Side-chain changes in a nanobody against a Desulfuromonadia adhesin E-like protein

The surface covered by the starting nanobody spanned a helix carrying T80 and I81, strands bearing H113, K122 and Y124, and a loop running from L126 through E133. It belonged to the target, a surface-adhesin protein E-like domain-containing protein from Desulfuromonadia.

Target sequence: MKRSWGIWALTAALTIMAPSAVPVSPAYAADDQWVLLDEDPSTSRYYYDTTSIVQDDEDSVTVRTKAVYTAEGKADALDTIGHPKGFEDLADTNFYYTINCSDDMSRLEKVVHRDSTGRTIKEYLLAGKTPWEQIEADTRMSLLRDAVCD

Starting nanobody sequence: QLQLVESGGGLVQPGGSLRLSCEASGFTSDYWITGWYRQAPGKQRELVAFITDEGNTKYADSVKGRFTISRDNAKNTVYLQMNSLRPEDTAIYYCAKILPFVSYRDDDSKRYWGKGTPVTVSS

All structures and binding outcomes described here were computed rather than measured. Numbering is sequential along each chain and follows no antibody scheme. Each variant was made by changing the current lead, initially the starting nanobody.

The first variant combined S to F at position 29 in CDR1 with Y to D at position 104 in CDR3, and was predicted to perform like the current lead. F29 kept the serine's contact with target K129 and added T130. Y104 had rested against target D76, whereas D104 only grazed target R140. Neither change was kept.

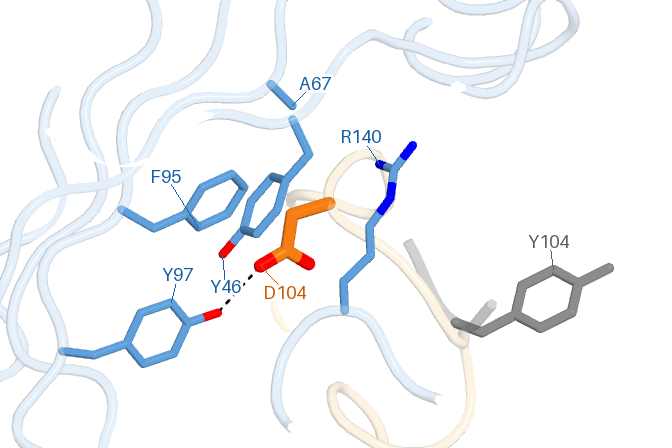
Y to D at position 104 near target Y46, F95, Y97 and R140, with the old binder laid onto the new pose, the old side chain gray, the new one orange and target residues blue. Each close-up shows one of several predicted models, with close polar atoms joined by dashes; a bond that most other predictions lack is treated as absent in the text.

With I to Y at position 98 and F to V at position 101, both in CDR3, predicted affinity rose sharply. I98 had lacked a steady partner, but Y98 packed against target T80 and hydrogen-bonded to its backbone. F101 had touched target I81, H113 and Y124, while the smaller valine met V111. Binder V102 and Y104 also gained contacts with target A77 and T43, respectively. A new anchor and reduced bulk may together have seated the loop better. This variant became the current lead.

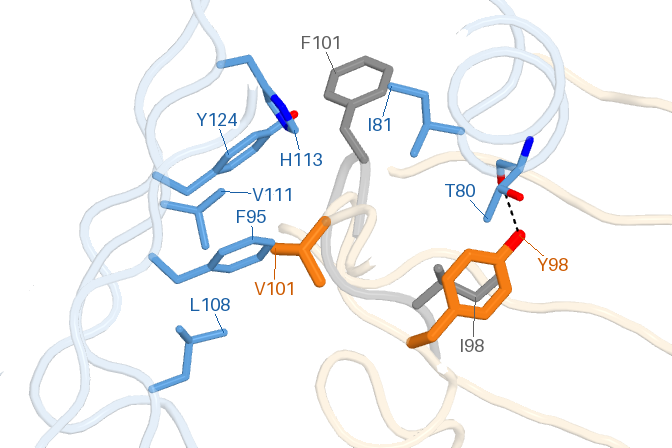
I to Y at position 98 and F to V at position 101, with target T80, I81, V111, H113 and Y124.

D to E at position 108 in CDR3 seemed to leave predicted affinity intact. The aspartate had only brushed target Y46, Y97, R140 and M141, whereas the longer glutamate formed a salt bridge with R140. Binder V102 lost contact with target T80, possibly offsetting that gain. The lead was unchanged.

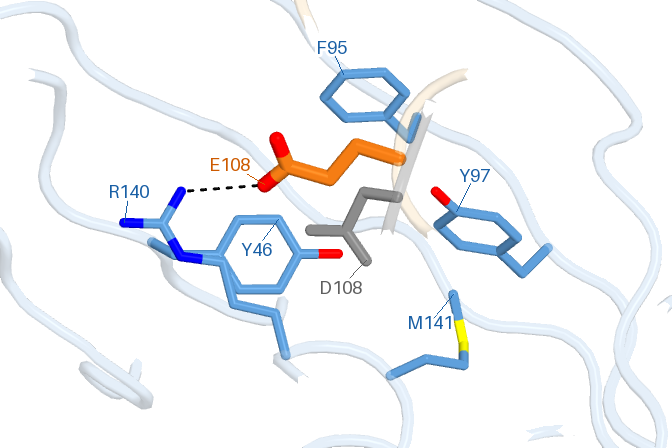
D to E at position 108, with target Y46, Y97, R140 and M141.

D to F at position 107 in CDR3 left the nanobody an equally good binder in the prediction. The aspartate had hydrogen-bonded to target T139 and the backbone of R140 and M141, while phenylalanine found no lasting partner. Other contacts also disappeared, including a salt bridge from binder R105 to target D38. The contacts did not explain why these losses were tolerated, and the change was not adopted.

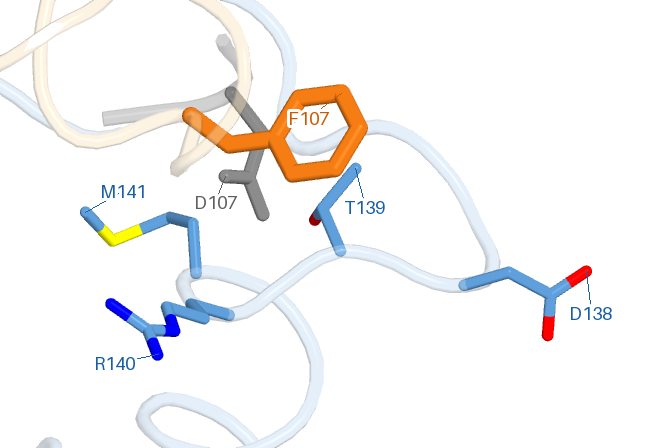
D to F at position 107, with target T139, R140 and M141.

When L to I at position 99 in CDR3 was assessed, the binder was predicted to underperform the current lead. Both side chains lay against target L126, but the surrounding contacts changed. Binder P100 gained target I81, binder R105 traded its bridge to target D38 for contact with T43, and binder V102 and Y104 lost packing. Branching closer to the backbone may have disturbed the loop. Leucine was retained.

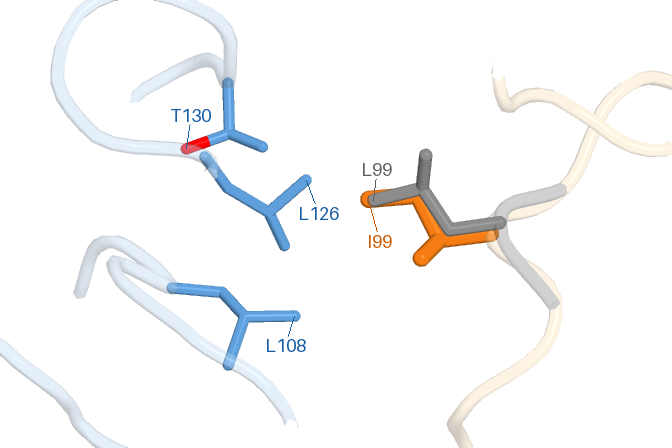
L to I at position 99, with target L108, L126 and T130.

For the CDR3 variant with V to F at position 101, D to G at position 108 and K to F at position 110, computed affinity fell. F101 reached target F95 and L108 as well as V111, and F110 added target Y97, R107 and L108 to the lysine's contact with E133. Glycine lost the aspartate's faint contacts. The binder shifted and lost packing at positions 102, 104 and 105, suggesting that the rings fitted at the expense of the loop between them. The variant was dropped.

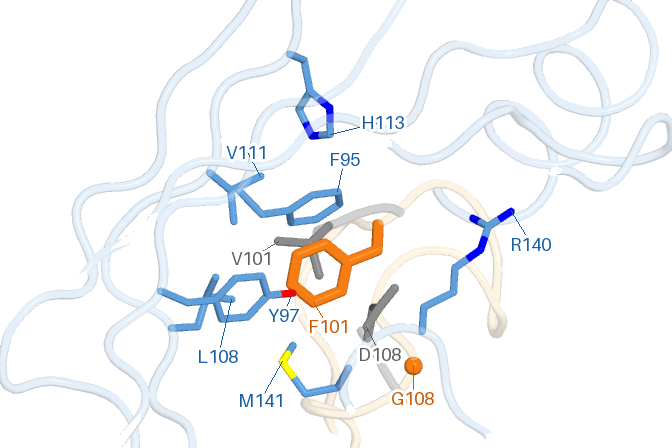
V to F at position 101 and D to G at position 108, with target F95, Y97, L108, V111 and R140.

V to G at position 102 in CDR3 appeared to enhance modelled affinity. Valine had packed against target A77 and T80 and made a backbone hydrogen bond to Y69, all of which glycine merely skimmed. Binder R105 moved its packing from target R140 to T43. Contacts alone did not explain the gain, though glycine may have eased the loop's turn beside the helix. This variant became the current lead.

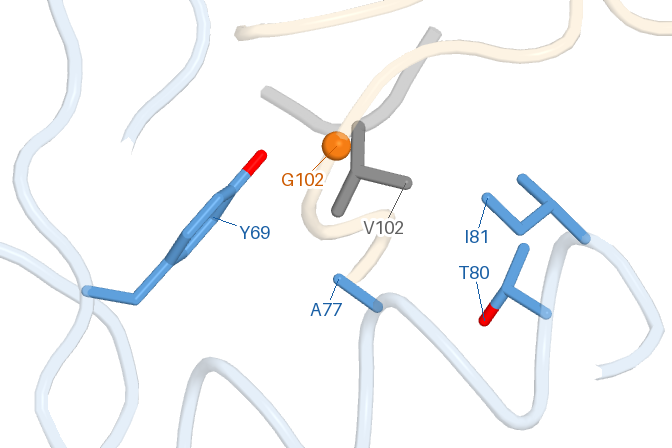
V to G at position 102, with target Y69, A77, T80 and I81.

L to N at position 99, Y to H at position 104 and Y to V at position 112 left the nanobody a far weaker predicted binder. The original CDR3 residues had contacted target L126, T80 and E133, respectively, the last with a hydrogen bond. The variant could not be placed reliably on the target, so its contacts were unknown and no single change could be blamed. It was discarded.

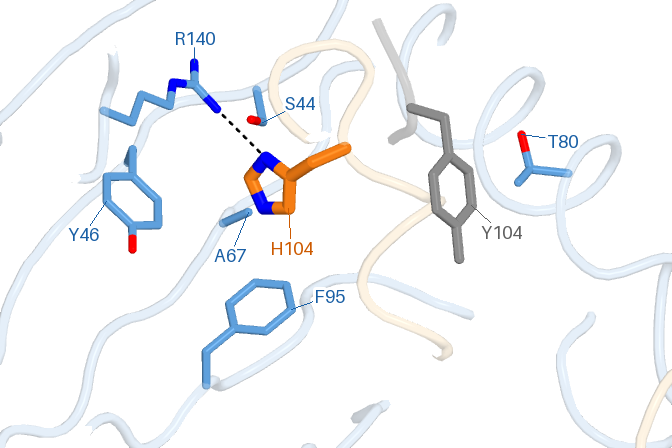
Y to H at position 104, with target S44, Y46, T80, F95 and R140.

Assessed together, F to Y at position 50 in CDR2 and L to H at position 99 were predicted to perform far below the current lead. F50 had covered target T80, I81 and G82. Tyrosine hydrogen-bonded to the backbone of target D79 and G82 but packed only against G82. H99 lost the leucine's contact with target L126 and scarcely reached L108 and T130. The new polar bonds apparently could not replace the nonpolar packing, and the lead stood.

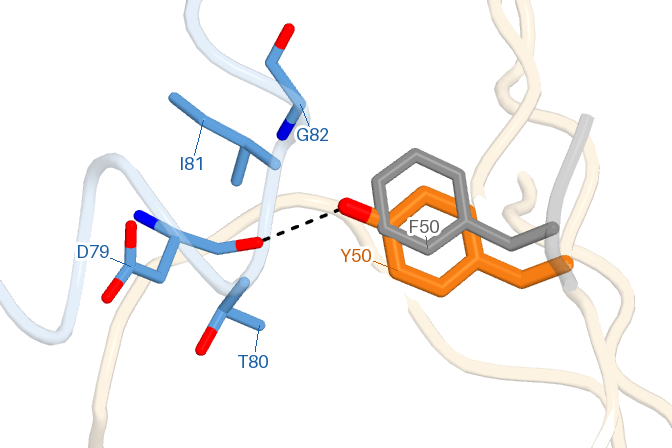
F to Y at position 50, with target D79, T80, I81 and G82.

For I to L at position 33 in CDR1, E to R at position 54 in CDR2 and D to R at position 107, predicted affinity fell steeply. In the lead, I33 touched target I81, E54 paired with target K122, and D107 bonded to the backbone of target R140. No dependable arrangement emerged for the variant, which was rejected. Repulsion between the arginines and those basic target residues was plausible, but could not be separated from the change at position 33.

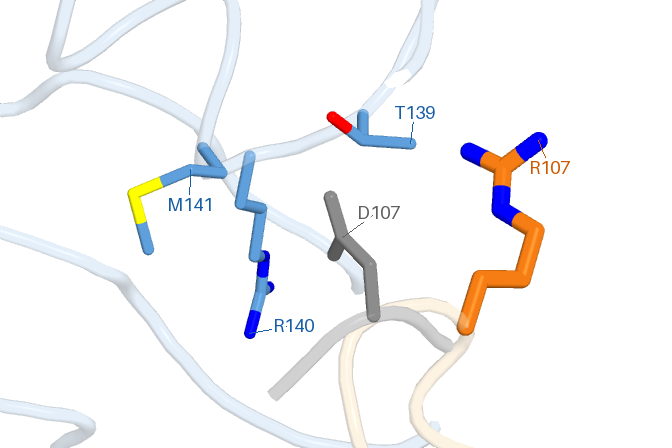
D to R at position 107, with target T139, R140 and M141.

S to F at position 29 with I to T at position 33 seemed to diminish computed affinity greatly. F29 touched target K129 as serine had, but the smaller, more polar T33 lost target I81. Binder Y98 also lost its packing and hydrogen bond with target T80. Since F29 had been tolerated earlier, threonine was the likelier cause. Neither change was carried forward.

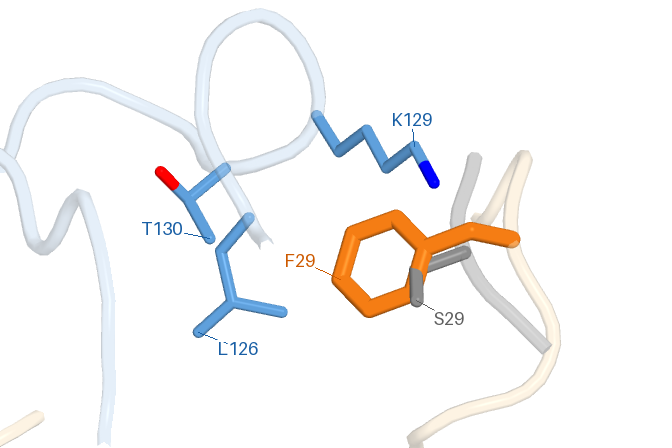
S to F at position 29, with target L126, K129 and T130.

S to F at position 29 with V to F at position 101 left a binder expected to be weaker. F29 spread from target K129 onto L126 and T130, and F101 added target L108 to the valine's F95 and V111. Binder D53 gained a salt bridge with target K122, yet binder L99 lost target L126. The added bulk may have displaced that leucine. The lead was retained.

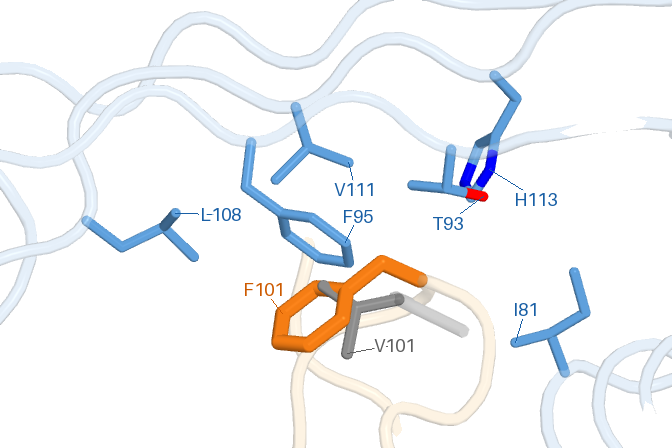
V to F at position 101, with target F95, L108 and V111.

On assessment, Y to R at position 104 was predicted to match the current lead. Tyrosine had leaned on target T80, whereas arginine made a salt bridge and a backbone hydrogen bond with target D76. One helix contact seemed to have replaced another of similar worth, and the change was not kept.

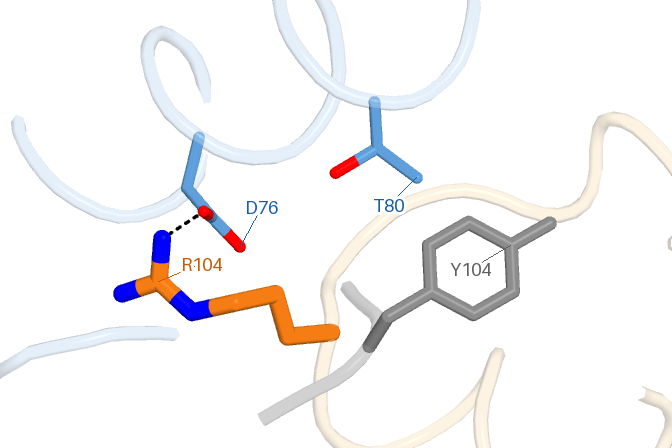
Y to R at position 104, with target D76 and T80.

For I to T at position 33 with S to T at position 103 in CDR3, modelled affinity dropped far below that of the lead. T103 packed against target Y69, which serine had only grazed. However, T33 again lost target I81, and binder Y98 again lost its hydrogen bond to target T80. The recurrence suggested that I33 helped position Y98 against the helix. The variant was set aside.

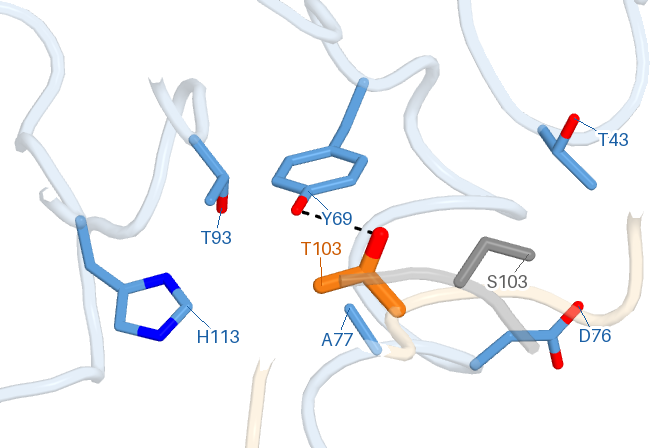
S to T at position 103, with target T43, Y69, D76 and A77.

P to S at position 100 in CDR3 appeared to reduce predicted affinity. Serine preserved the backbone hydrogen bond to target H113 and the contact with I81, but lost Y124. Binder S29 and Y112 also lost packing against target K129 and E133, respectively. Proline, whose ring probably supplied both nonpolar surface and rigidity, was retained.

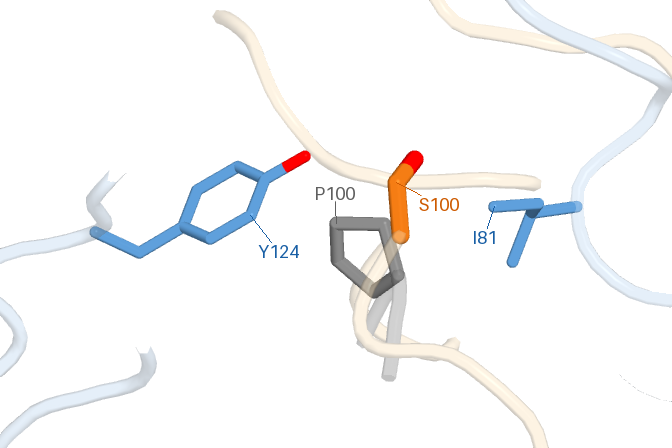
P to S at position 100, with target I81 and Y124.

Y to R at position 98 with V to F at position 101 made the nanobody a weaker binder in the model. Arginine reproduced the tyrosine's packing and hydrogen bond with target T80. F101 once more added target L108 while binder L99 lost target L126, consistent with crowding by the ring. The lead stayed as it was.

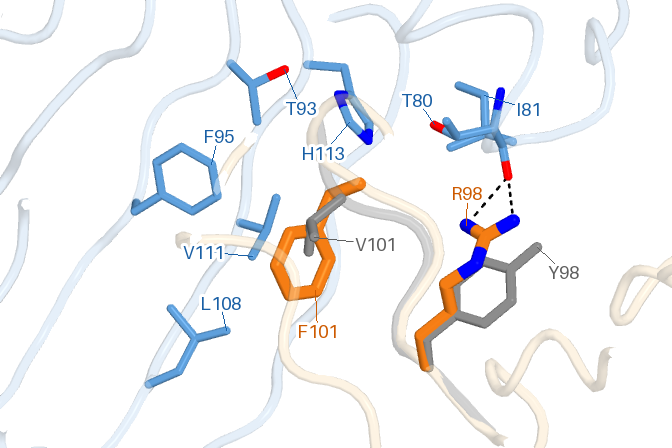
Y to R at position 98 and V to F at position 101, with target T80, F95, L108 and V111.

A variant with T to Q at position 28 in CDR1, E to F at position 54 and D to E at position 108 was predicted to outperform the current lead. Q28 lay against target K129, which threonine had hardly reached. F54 exchanged a salt bridge with target K122 for packing against P84, F87 and K122. E108 kept the aspartate's bridge to target R140, adding contact with F95 and a backbone hydrogen bond to Y97. The ring plausibly suited its largely nonpolar patch, but the contributions were not separated, and E108 alone had been neutral in an earlier lead. All three changes were carried forward.

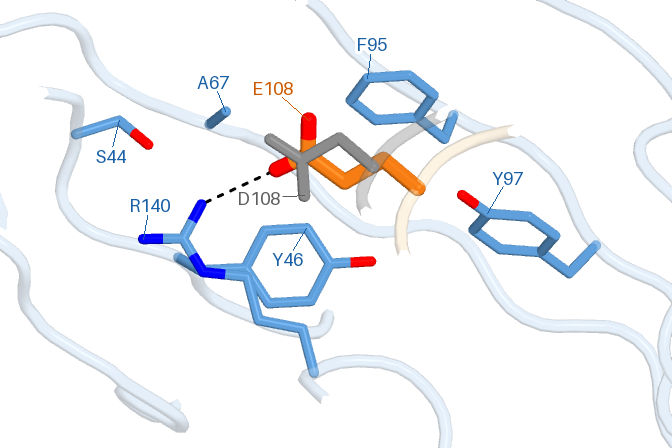
D to E at position 108, with target Y46, F95, Y97 and R140.

When Y to R at position 98 and V to F at position 101 were applied to this lead, predicted affinity fell sharply. R98 held target T80 as tyrosine had, and F101 added target L108 and V111 to the valine's F95. These contacts did not account for so large a loss. The pair was rejected.

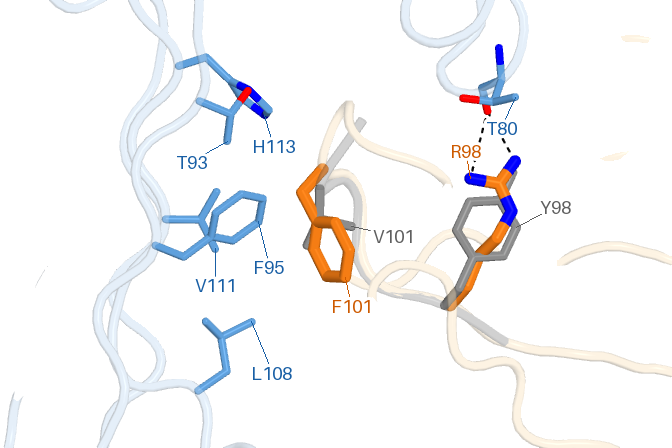
Y to R at position 98 and V to F at position 101, with target T80, T93, F95, L108, V111 and H113.

The best design overall carried Q28, F54, Y98, V101, G102 and E108. It was predicted to bind far better than the starting nanobody, and its interface was modelled with confidence.

Final nanobody sequence: QLQLVESGGGLVQPGGSLRLSCEASGFQSDYWITGWYRQAPGKQRELVAFITDFGNTKYADSVKGRFTISRDNAKNTVYLQMNSLRPEDTAIYYCAKYLPVGSYRDDESKRYWGKGTPVTVSS

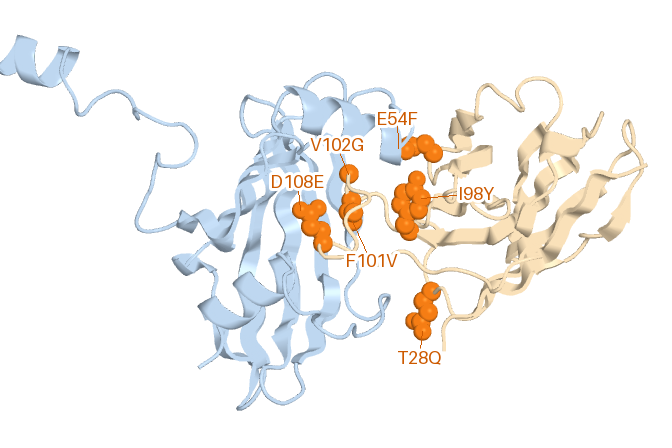
The whole final complex, with the target pale blue, the binder pale orange and side chains that differ from the start as orange spheres.

Overall, the predictions favored a binder that held the target helix at T80 and I81 through nonpolar I33, aromatic F50 and a hydrogen-bonding tyrosine at position 98. They also favored leucine at position 99 against target L126, proline at 100 against target Y124, compact valine at 101 and glycine at 102, with single changes supporting the choices at 99, 100 and 102. A ring at position 54 beside target P84 and F87, glutamine at 28 beside target K129 and glutamate at 108 facing target R140 were favored as a group. Binder positions 104 and 107 each tolerated a very different side chain.

The predictions argued against threonine at position 33, replacing binder L99 or P100, and restoring phenylalanine at 101, although the evidence at 33 and 101 came only from combined changes. Extra contacts often brought no predicted benefit, particularly when existing packing against target I81 or L126 was lost.